# Substitutions in a nanobody against ribonuclease VapC

Target, ribonuclease VapC from Gammaproteobacteria: MGYVKVTARVLFDTCVWIDFLRFPDGRAGDLLAEALEDDTALLCGAITTELLQGAKSSKENKQLDLIFSSIESLPCDESLWHEAGLVLQKLRQQGITVPLTDALIAVIAKKHHVDVVTLDKHFKYLPVKGWRNK

Starting nanobody: DVQLQESGGGLVQAGGSLRLSCAASGSILDLLQIGWWRQAPGKEREFVARIILGFIITLADSVKGRFTISIDSAENTLALQMNRLKPEDTAVYYCFAKHRRGYWGQGTQVTVSS

Co-folded model of the target and the binder:
């Protein structure tokens, strides 16, 4: 009875998906593989857009279509767009520049109370709980 | 829904080989993942090997170098080649497939005698 694992739902950043598809034995790839098995991996529009932007072949597009049809995507409404803008404005005033997509991912994760797993150092500046950087 | 049927289990002596097969009702290449788990008596079900997106192969540390997982797309089957079998490999082996939800086969018994 005590070995039923309850794994929290997790939003995996674009870089983790790319790393997993190229190097599945990496530490971040292990986390993503476990989340796929446990049905706890999440997407959002910023991540799917970046993955599609990087795809160069019909094979890659088919892999992405399978991922997108299998994994829940968290929505991003206009209030989250506005919040992302305010986050970026505040960081710019501090001399810090982060990509729009990272800000969107962070505010989406915050709204939905999920952690973000990422390899990207920019996430230390963002208002997201439970991010992991190795 | 995906229906999975394992075959190829049996009794084999330690050091021997066995090949398991899993037939799927739908195209295996349309699945996010397909693989093998096993459960020994009194133990939790544990991961053995899987293929994600038809080409990303992961094996449990305990079977690396001894087991090989593959898809036969023409026969629409998943295979597990098990070499240098040990008594601790004795278990019911389950085929598992996932697209949006997970599907399990009924399992096939593998018994490795010393």
């Amino acid at each position: 009875m005590g070995y039923v694992k309850v794994t929290a739902r997790v939003l995996f950043d674009t870089c983790v998906w790319i790393d997993f598809l190229r190097f599945p034995d990496g530490r971040a790839g292990d986390l993503l593989a476990e989340a796929l098995e446990d049905d706890t991996a999440l997407l959002c529009g910023a991540i799917t857009t970046e993955l599609l932007q990087g795809a160069k072949s019909s094979k890659e597009n088919k892999q992405l279509d399978l991922i997108f049809s299998s994994i829940e995507s968290l929505p991003c409404d206009e209030s989250l767009w506005h919040e992302a803008g305010l986050v970026l404005q505040k960081l710019r005033q501090q001399g810090i520049t982060v990509p729009l997509t990272d800000a969107l991912i962070a505010v989406i994760a915050k709204k939905h109370h999920v952690d973000v797993v990422t390899l990207d150092k920019h996430f230390k500046y963002l208002p997201v709980k439970g991010w992991r950087n190795k | 829904d995906v229906q999975l049927q394992e075959s190829g289990g049996g009794l084999v002596q330690a050091g021997g080989s066995l090949r398991l097969s899993c037939a799927a009702s739908g195209s295996i290449l349309d699945l996010l993942q397909i693989g093998w788990w096993r459960q020994a008596p009194g133990k939790e079900r544990e991961f053995v090997a899987r293929i994600i997106l038809g080409f990303i192969i992961t094996l449990a540390d305990s079977v690396k170098g001894r087991f090989t997982i593959s898809i036969d797309s023409a026969e629409n089957t998943l295979a597990l080649q098990m070499n240098r079998l040990k008594p601790e490999d004795t278990a019911v082996y389950y085929c598992f497939a996932k697209h949006r939800r997970g599907y399990w086969g009924q399992g096939t018994q593998v018994t490795v005698s010393s």

The target site is mostly helical, with nonpolar residues such as Phe20, Leu36, Leu66 and Ile67 alongside charged Glu37, Asp39 and Lys59. Every structure and outcome here is computed, and none is measured. Numbering runs sequentially along each chain, without an antibody scheme. Each step alters the parent, the best design so far.

## Step 1: leucine 53 to glycine

The starting nanobody has no reliable pose. Does removing this CDR2 side chain help?

Result: The variant scores below the parent. Neither docks reliably, so contacts cannot say why.

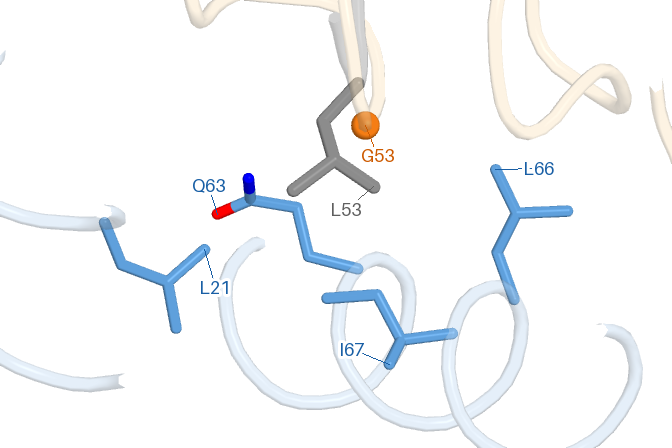
Leucine 53 to glycine near target Gln63 and Leu66, with the old side chain gray, the new residue orange and the target blue. Here and below, any dashes link polar atoms that lie close in one sampled model; a bond that most other predictions lack is treated as absent in the text.

## Step 2: aspartate 30 to glycine, histidine 99 to glutamine, arginine 100 to glycine

With no contacts established, what do these CDR1 and CDR3 substitutions do?

Result: Predicted binding is unchanged and placement remains uncertain. The parent stays.

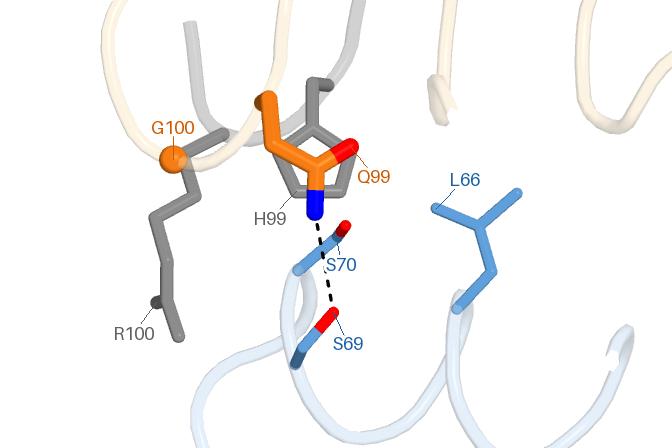
Histidine 99 to glutamine and arginine 100 to glycine, near target Ser70.

## Step 3: phenylalanine 55 to aspartate, histidine 99 to glutamine

Neither old residue has a known partner. How does this pair fare?

Result: It is predicted to be helpful and becomes the parent. A pose emerges, with Asp55 forming a salt bridge to target Lys59 and Gln99 grazing target Ser70. Charge pairing may anchor CDR2, though neither substitution is tested alone.

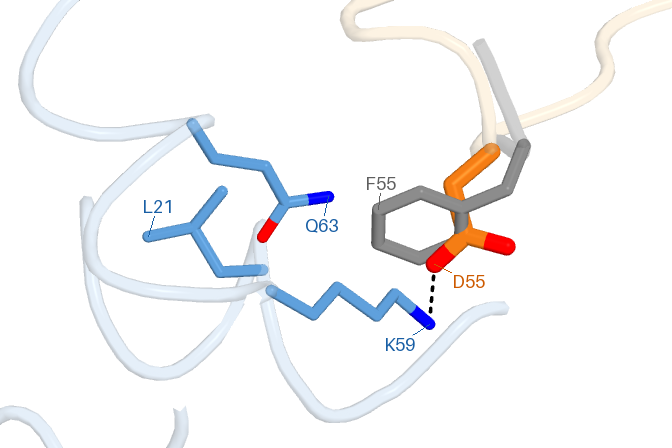
Phenylalanine 55 to aspartate, near target Lys59.

## Step 4: leucine 31 to tyrosine, leucine 32 to glutamate

In CDR1, Leu31 brushes target Leu66 and Leu32 rests against target Ser70. Do more polar replacements suit?

Result: Predicted binding is greatly reduced, and the pose becomes unreliable. Burying glutamate's charge may be costly, but tyrosine could contribute.

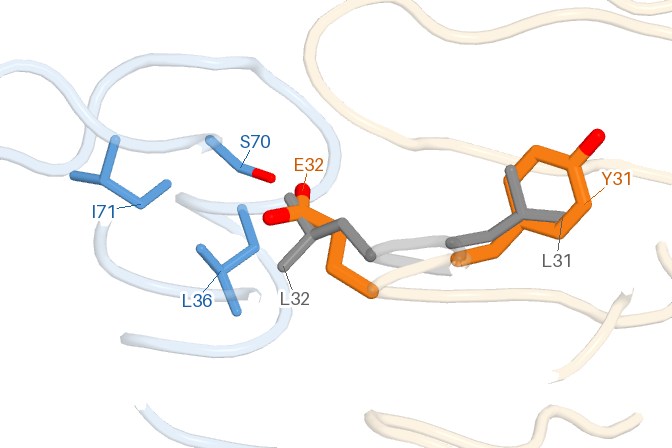
Leucine 31 to tyrosine and leucine 32 to glutamate, near target Leu36 and Ser70.

## Step 5: aspartate 30 to isoleucine

Asp30 lightly contacts target Lys62 and Leu66. What if it turns nonpolar?

Result: The calculation disfavors this, and docking becomes uncertain. Isoleucine may suit this probably exposed edge poorly.

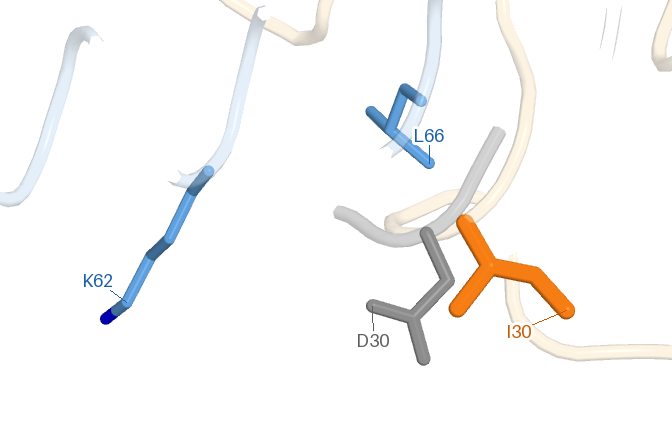
Aspartate 30 to isoleucine, near target Lys62.

## Step 6: leucine 31 to glutamate, isoleucine 52 to leucine, leucine 53 to proline

Leu31 grazes target Leu66, Ile52 meets target Phe20 and Ala33, and Leu53 lies against target Gln63, Leu66 and Ile67. Can all three change?

Result: The variant scores far below the parent, with no dependable pose. Proline may distort CDR2, although the effects cannot be separated.

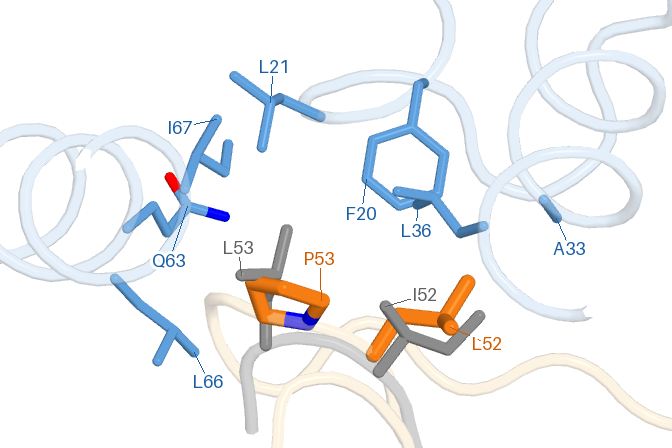
Isoleucine 52 to leucine and leucine 53 to proline, near target Phe20 and Ile67.

## Step 7: isoleucine 52 to threonine

Can a smaller, polar residue replace Ile52 against target Phe20 and Ala33?

Result: It is predicted to be harmless but is not kept. Thr52 retains only Phe20, and Ile56 leaves target Leu21. Perhaps compensating, Leu32 gains target Leu36, while binder Gln33 packs against target Glu37 and hydrogen-bonds to its backbone.

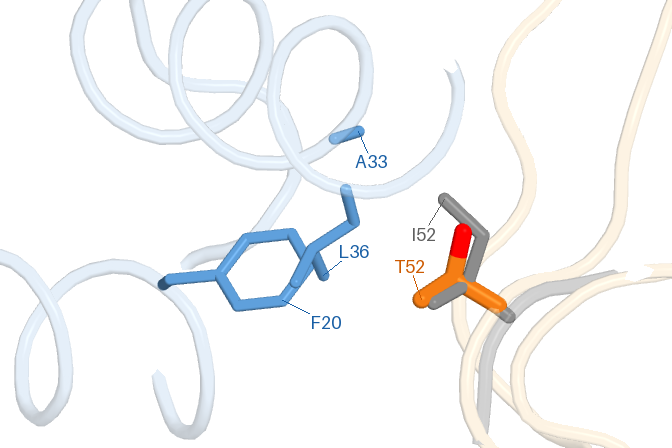
Isoleucine 52 to threonine, near target Phe20.

## Step 8: leucine 29 to alanine

Leu29 of CDR1 skims target Lys62 and Leu66. Does shortening it matter?

Result: Predicted binding is unchanged, and the parent stays. Alanine makes the same faint contacts, suggesting a peripheral position.

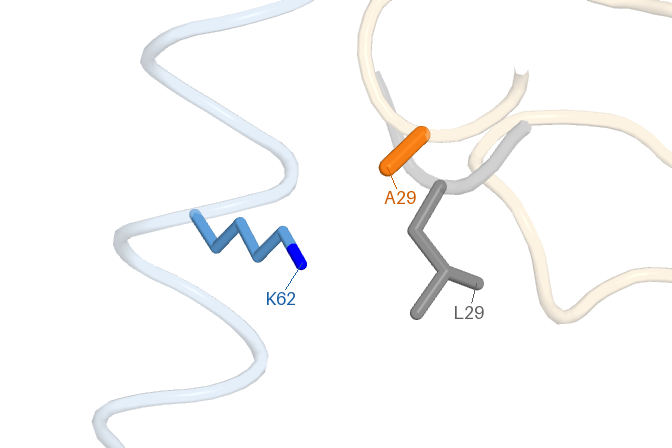
Leucine 29 to alanine, near target Lys62.

## Step 9: leucine 53 to glutamine, lysine 98 to phenylalanine

Leu53 contacts target Gln63, Leu66 and Ile67, while Lys98 of CDR3 forms a salt bridge with target Asp39. What follows from replacing both?

Result: The pair is expected to reduce affinity sharply, and no clear pose remains. Lost nonpolar packing, lost charge pairing or both could be responsible.

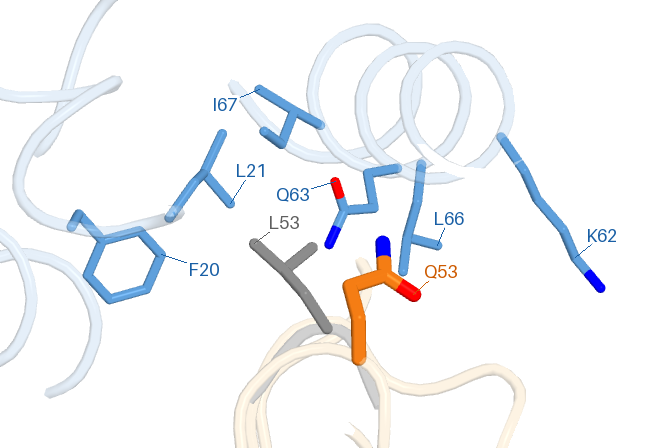
Leucine 53 to glutamine, near target Leu66 and Ile67.

## Step 10: isoleucine 52 to valine, leucine 53 to isoleucine

These residues cover target Phe20, Ala33, Gln63, Leu66 and Ile67. How do close chemical relatives fare?

Result: They score below the parent and dock unreliably. Both remain nonpolar, so shape probably matters too.

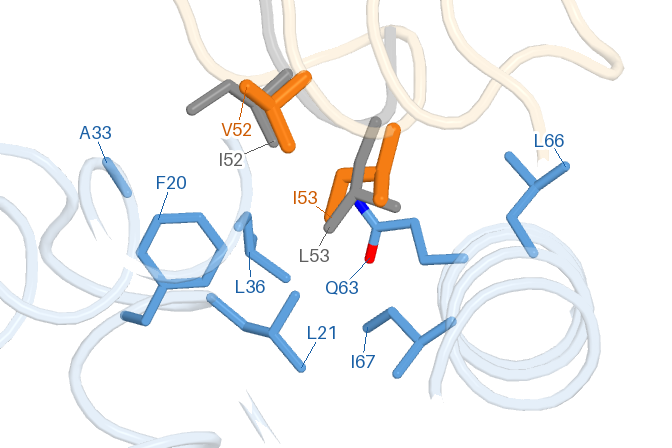
Isoleucine 52 to valine and leucine 53 to isoleucine, near target Phe20 and Ile67.

## Step 11: leucine 29 to isoleucine, leucine 53 to serine

Leu29 grazes target Lys62 and Leu66, while Leu53 sits against that same helix. What does this pair do?

Result: It is predicted to be harmful, leaving placement uncertain. Since position 29 tolerates alanine, the small, polar serine is the likelier cause.

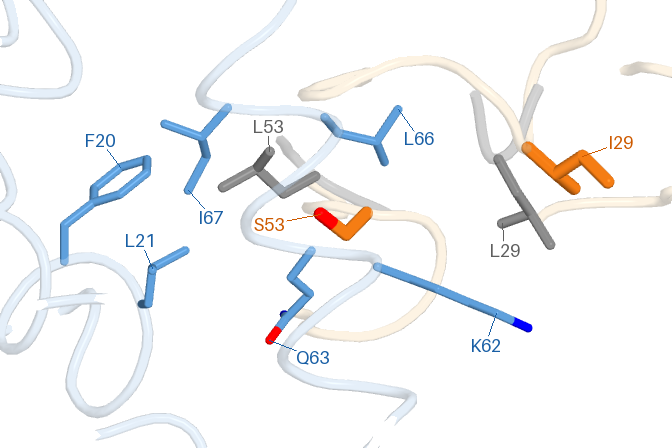
Leucine 29 to isoleucine and leucine 53 to serine, near target Lys62 and Leu66.

## Step 12: aspartate 30 to tryptophan, leucine 53 to isoleucine, lysine 98 to arginine

Asp30 brushes target Lys62, Leu53 meets target Leu66 and Ile67, and Lys98 pairs with target Asp39. Do new shapes help?

Result: Predicted binding is reduced, with no trustworthy pose to explain it. Isoleucine 53, shared with step 10, is one suspect.

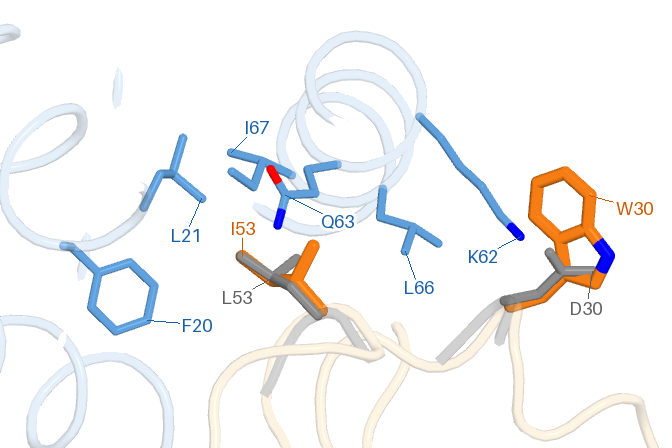
Aspartate 30 to tryptophan and leucine 53 to isoleucine, near target Lys62 and Leu66.

## Step 13: glutamine 33 to isoleucine

Gln33 of CDR1 only just reaches target Leu36 and Glu37. What does a nonpolar residue do here?

Result: It is expected to enhance affinity and is carried forward. Ile33 packs against both, probably matching the leucine and the glutamate's carbon stem better.

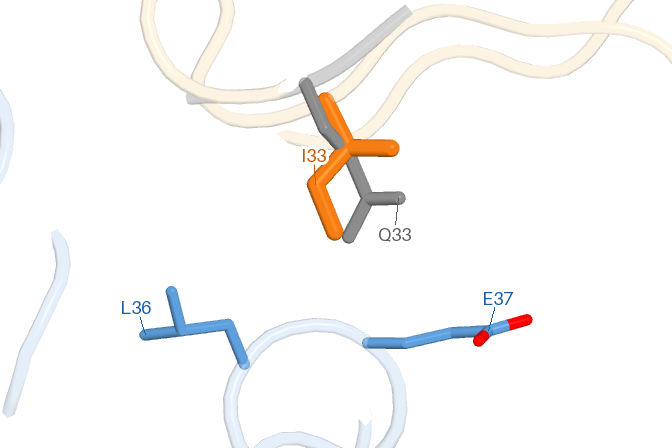
Glutamine 33 to isoleucine, near target Leu36 and Glu37.

## Step 14: isoleucine 34 to valine, glycine 54 to leucine

Neither Ile34 in CDR1 nor Gly54 in CDR2 steadily touches the target. Does changing them matter?

Result: The calculation favors the pair, which joins the parent. Leu54 meets target Lys62 and Leu66, Leu53 gains target Phe20, and Val34 makes no steady contact. Added packing is a plausible cause, though Leu54 is not tested alone.

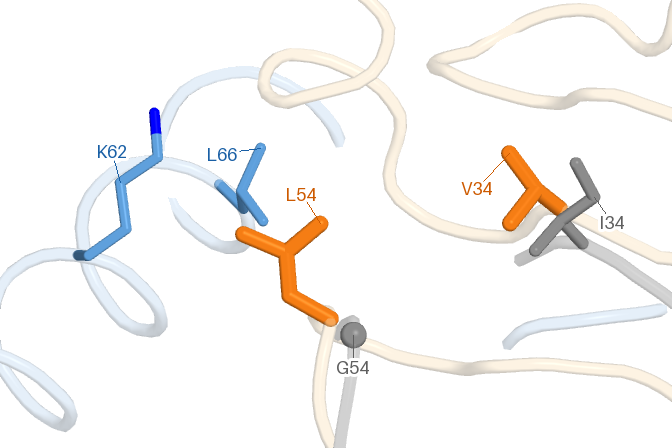
Isoleucine 34 to valine and glycine 54 to leucine, with target Lys62 and Leu66.

## Step 15: glutamine 99 to aspartate

Gln99 skims target Ser70. What does a negative charge do?

Result: The variant scores level with the parent and is set aside. Asp99 also just grazes Ser70, suggesting it remains largely solvated.

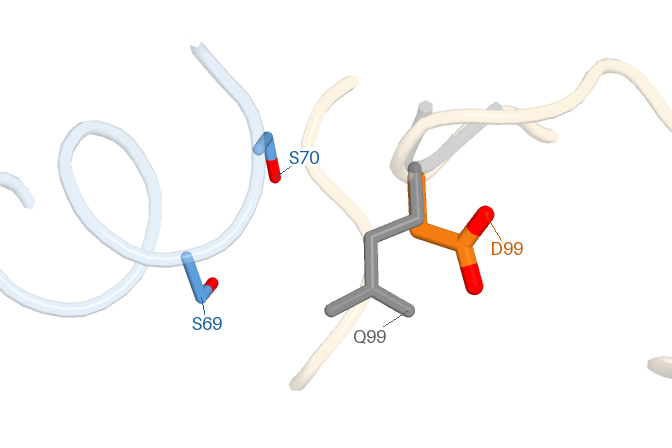
Glutamine 99 to aspartate, near target Ser70.

## Step 16: leucine 32 to aspartate, glutamine 99 to valine

Leu32 presses on target Ser70, which Gln99 brushes. How does this combination fare?

Result: It is strongly disfavored by the calculation and lacks a reliable pose. As in step 4, an acid at position 32 is the suspected, though never isolated, cause.

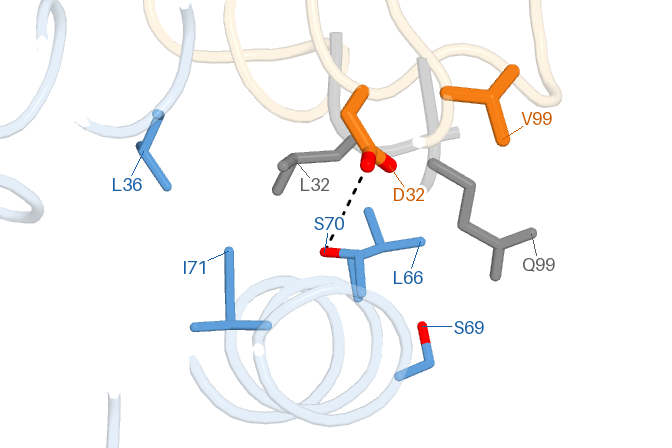
Leucine 32 to aspartate and glutamine 99 to valine, near target Leu36 and Ser70.

## Step 17: aspartate 30 to serine, leucine 31 to phenylalanine, threonine 58 to lysine

Asp30 now forms a salt bridge with target Lys62, Leu31 grazes target Leu66, and Thr58 of CDR2 has no steady partner. What happens when all change?

Result: Predicted binding is improved, and all three are kept. Ser30 and Phe31 only brush Leu66, and Lys58 has no steady partner. Ile56 gains target Pro24, while Arg50 loses packing against target Glu37. These contacts do not clearly explain the gain.

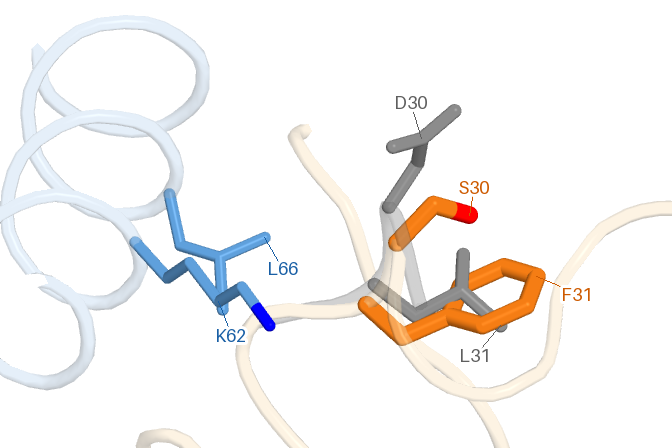
Aspartate 30 to serine and leucine 31 to phenylalanine, near target Lys62 and Leu66.

## Step 18: leucine 53 to tyrosine

Leu53 nestles among target Phe20, Gln63, Leu66 and Ile67, its backbone hydrogen-bonded to Gln63. Does an aromatic ring suit?

Result: The substitution is predicted to be very harmful. Tyr53 reaches target Trp17 and Leu21 but loses Leu66 and the backbone bond. Asp55 gains packing against target Lys59 but loses its own hydrogen bond to Gln63. The ring probably displaces the loop.

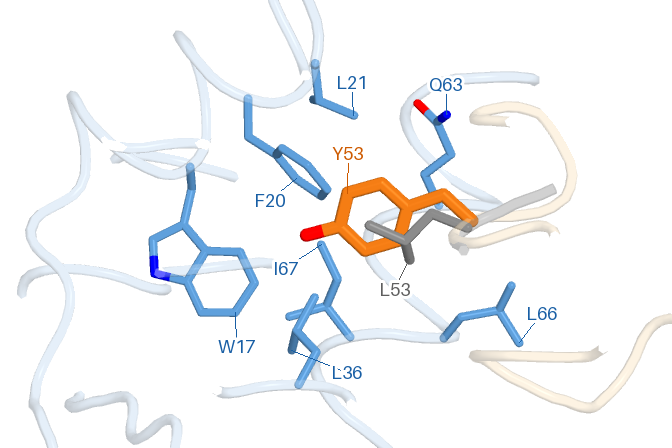
Leucine 53 to tyrosine, near target Trp17, Phe20 and Gln63.

## The final design and what the target wants

The best design, from step 17, scores far above the start and has a confidently predicted interface: DVQLQESGGGLVQAGGSLRLSCAASGSILSFLIVGWWRQAPGKEREFVARIILLDIIKLADSVKGRFTISIDSAENTLALQMNRLKPEDTAVYYCFAKQRRGYWGQGTQVTVSS

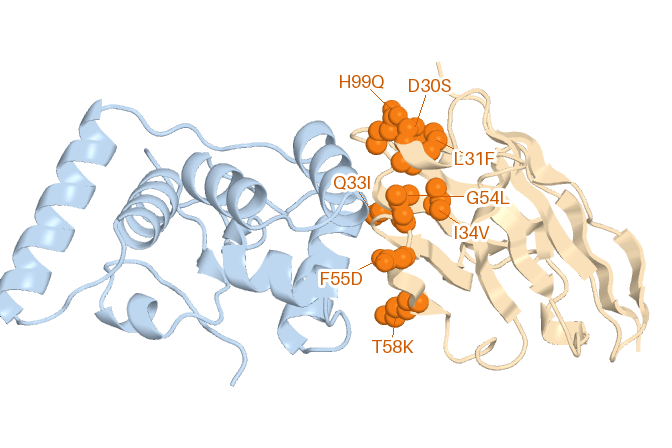
The final complex, with the target pale blue, the binder pale orange and side chains that differ from the start as orange spheres.

The predictions favor a nonpolar CDR2 core, with Ile52, Leu53, Leu54 and Ile56 covering the target around Phe20, Leu66 and Ile67. Position 52 tolerates threonine, but every variant replacing Leu53 scores lower. In CDR1, nonpolar Leu32 and Ile33 extend the packing over target Leu36.

Complementary charges surround this core in the model: binder Asp55, Arg50 and Lys98 pair with target Lys59, Glu37 and Asp39, respectively. Binder Arg100 rests against target Ser70, while binder positions 29 and 99 appear more forgiving.

The predictions argue against resizing or reshaping Leu53 and against isoleucine at binder position 30. On evidence from combined substitutions only, they also disfavor acids at position 32 and replacing Lys98.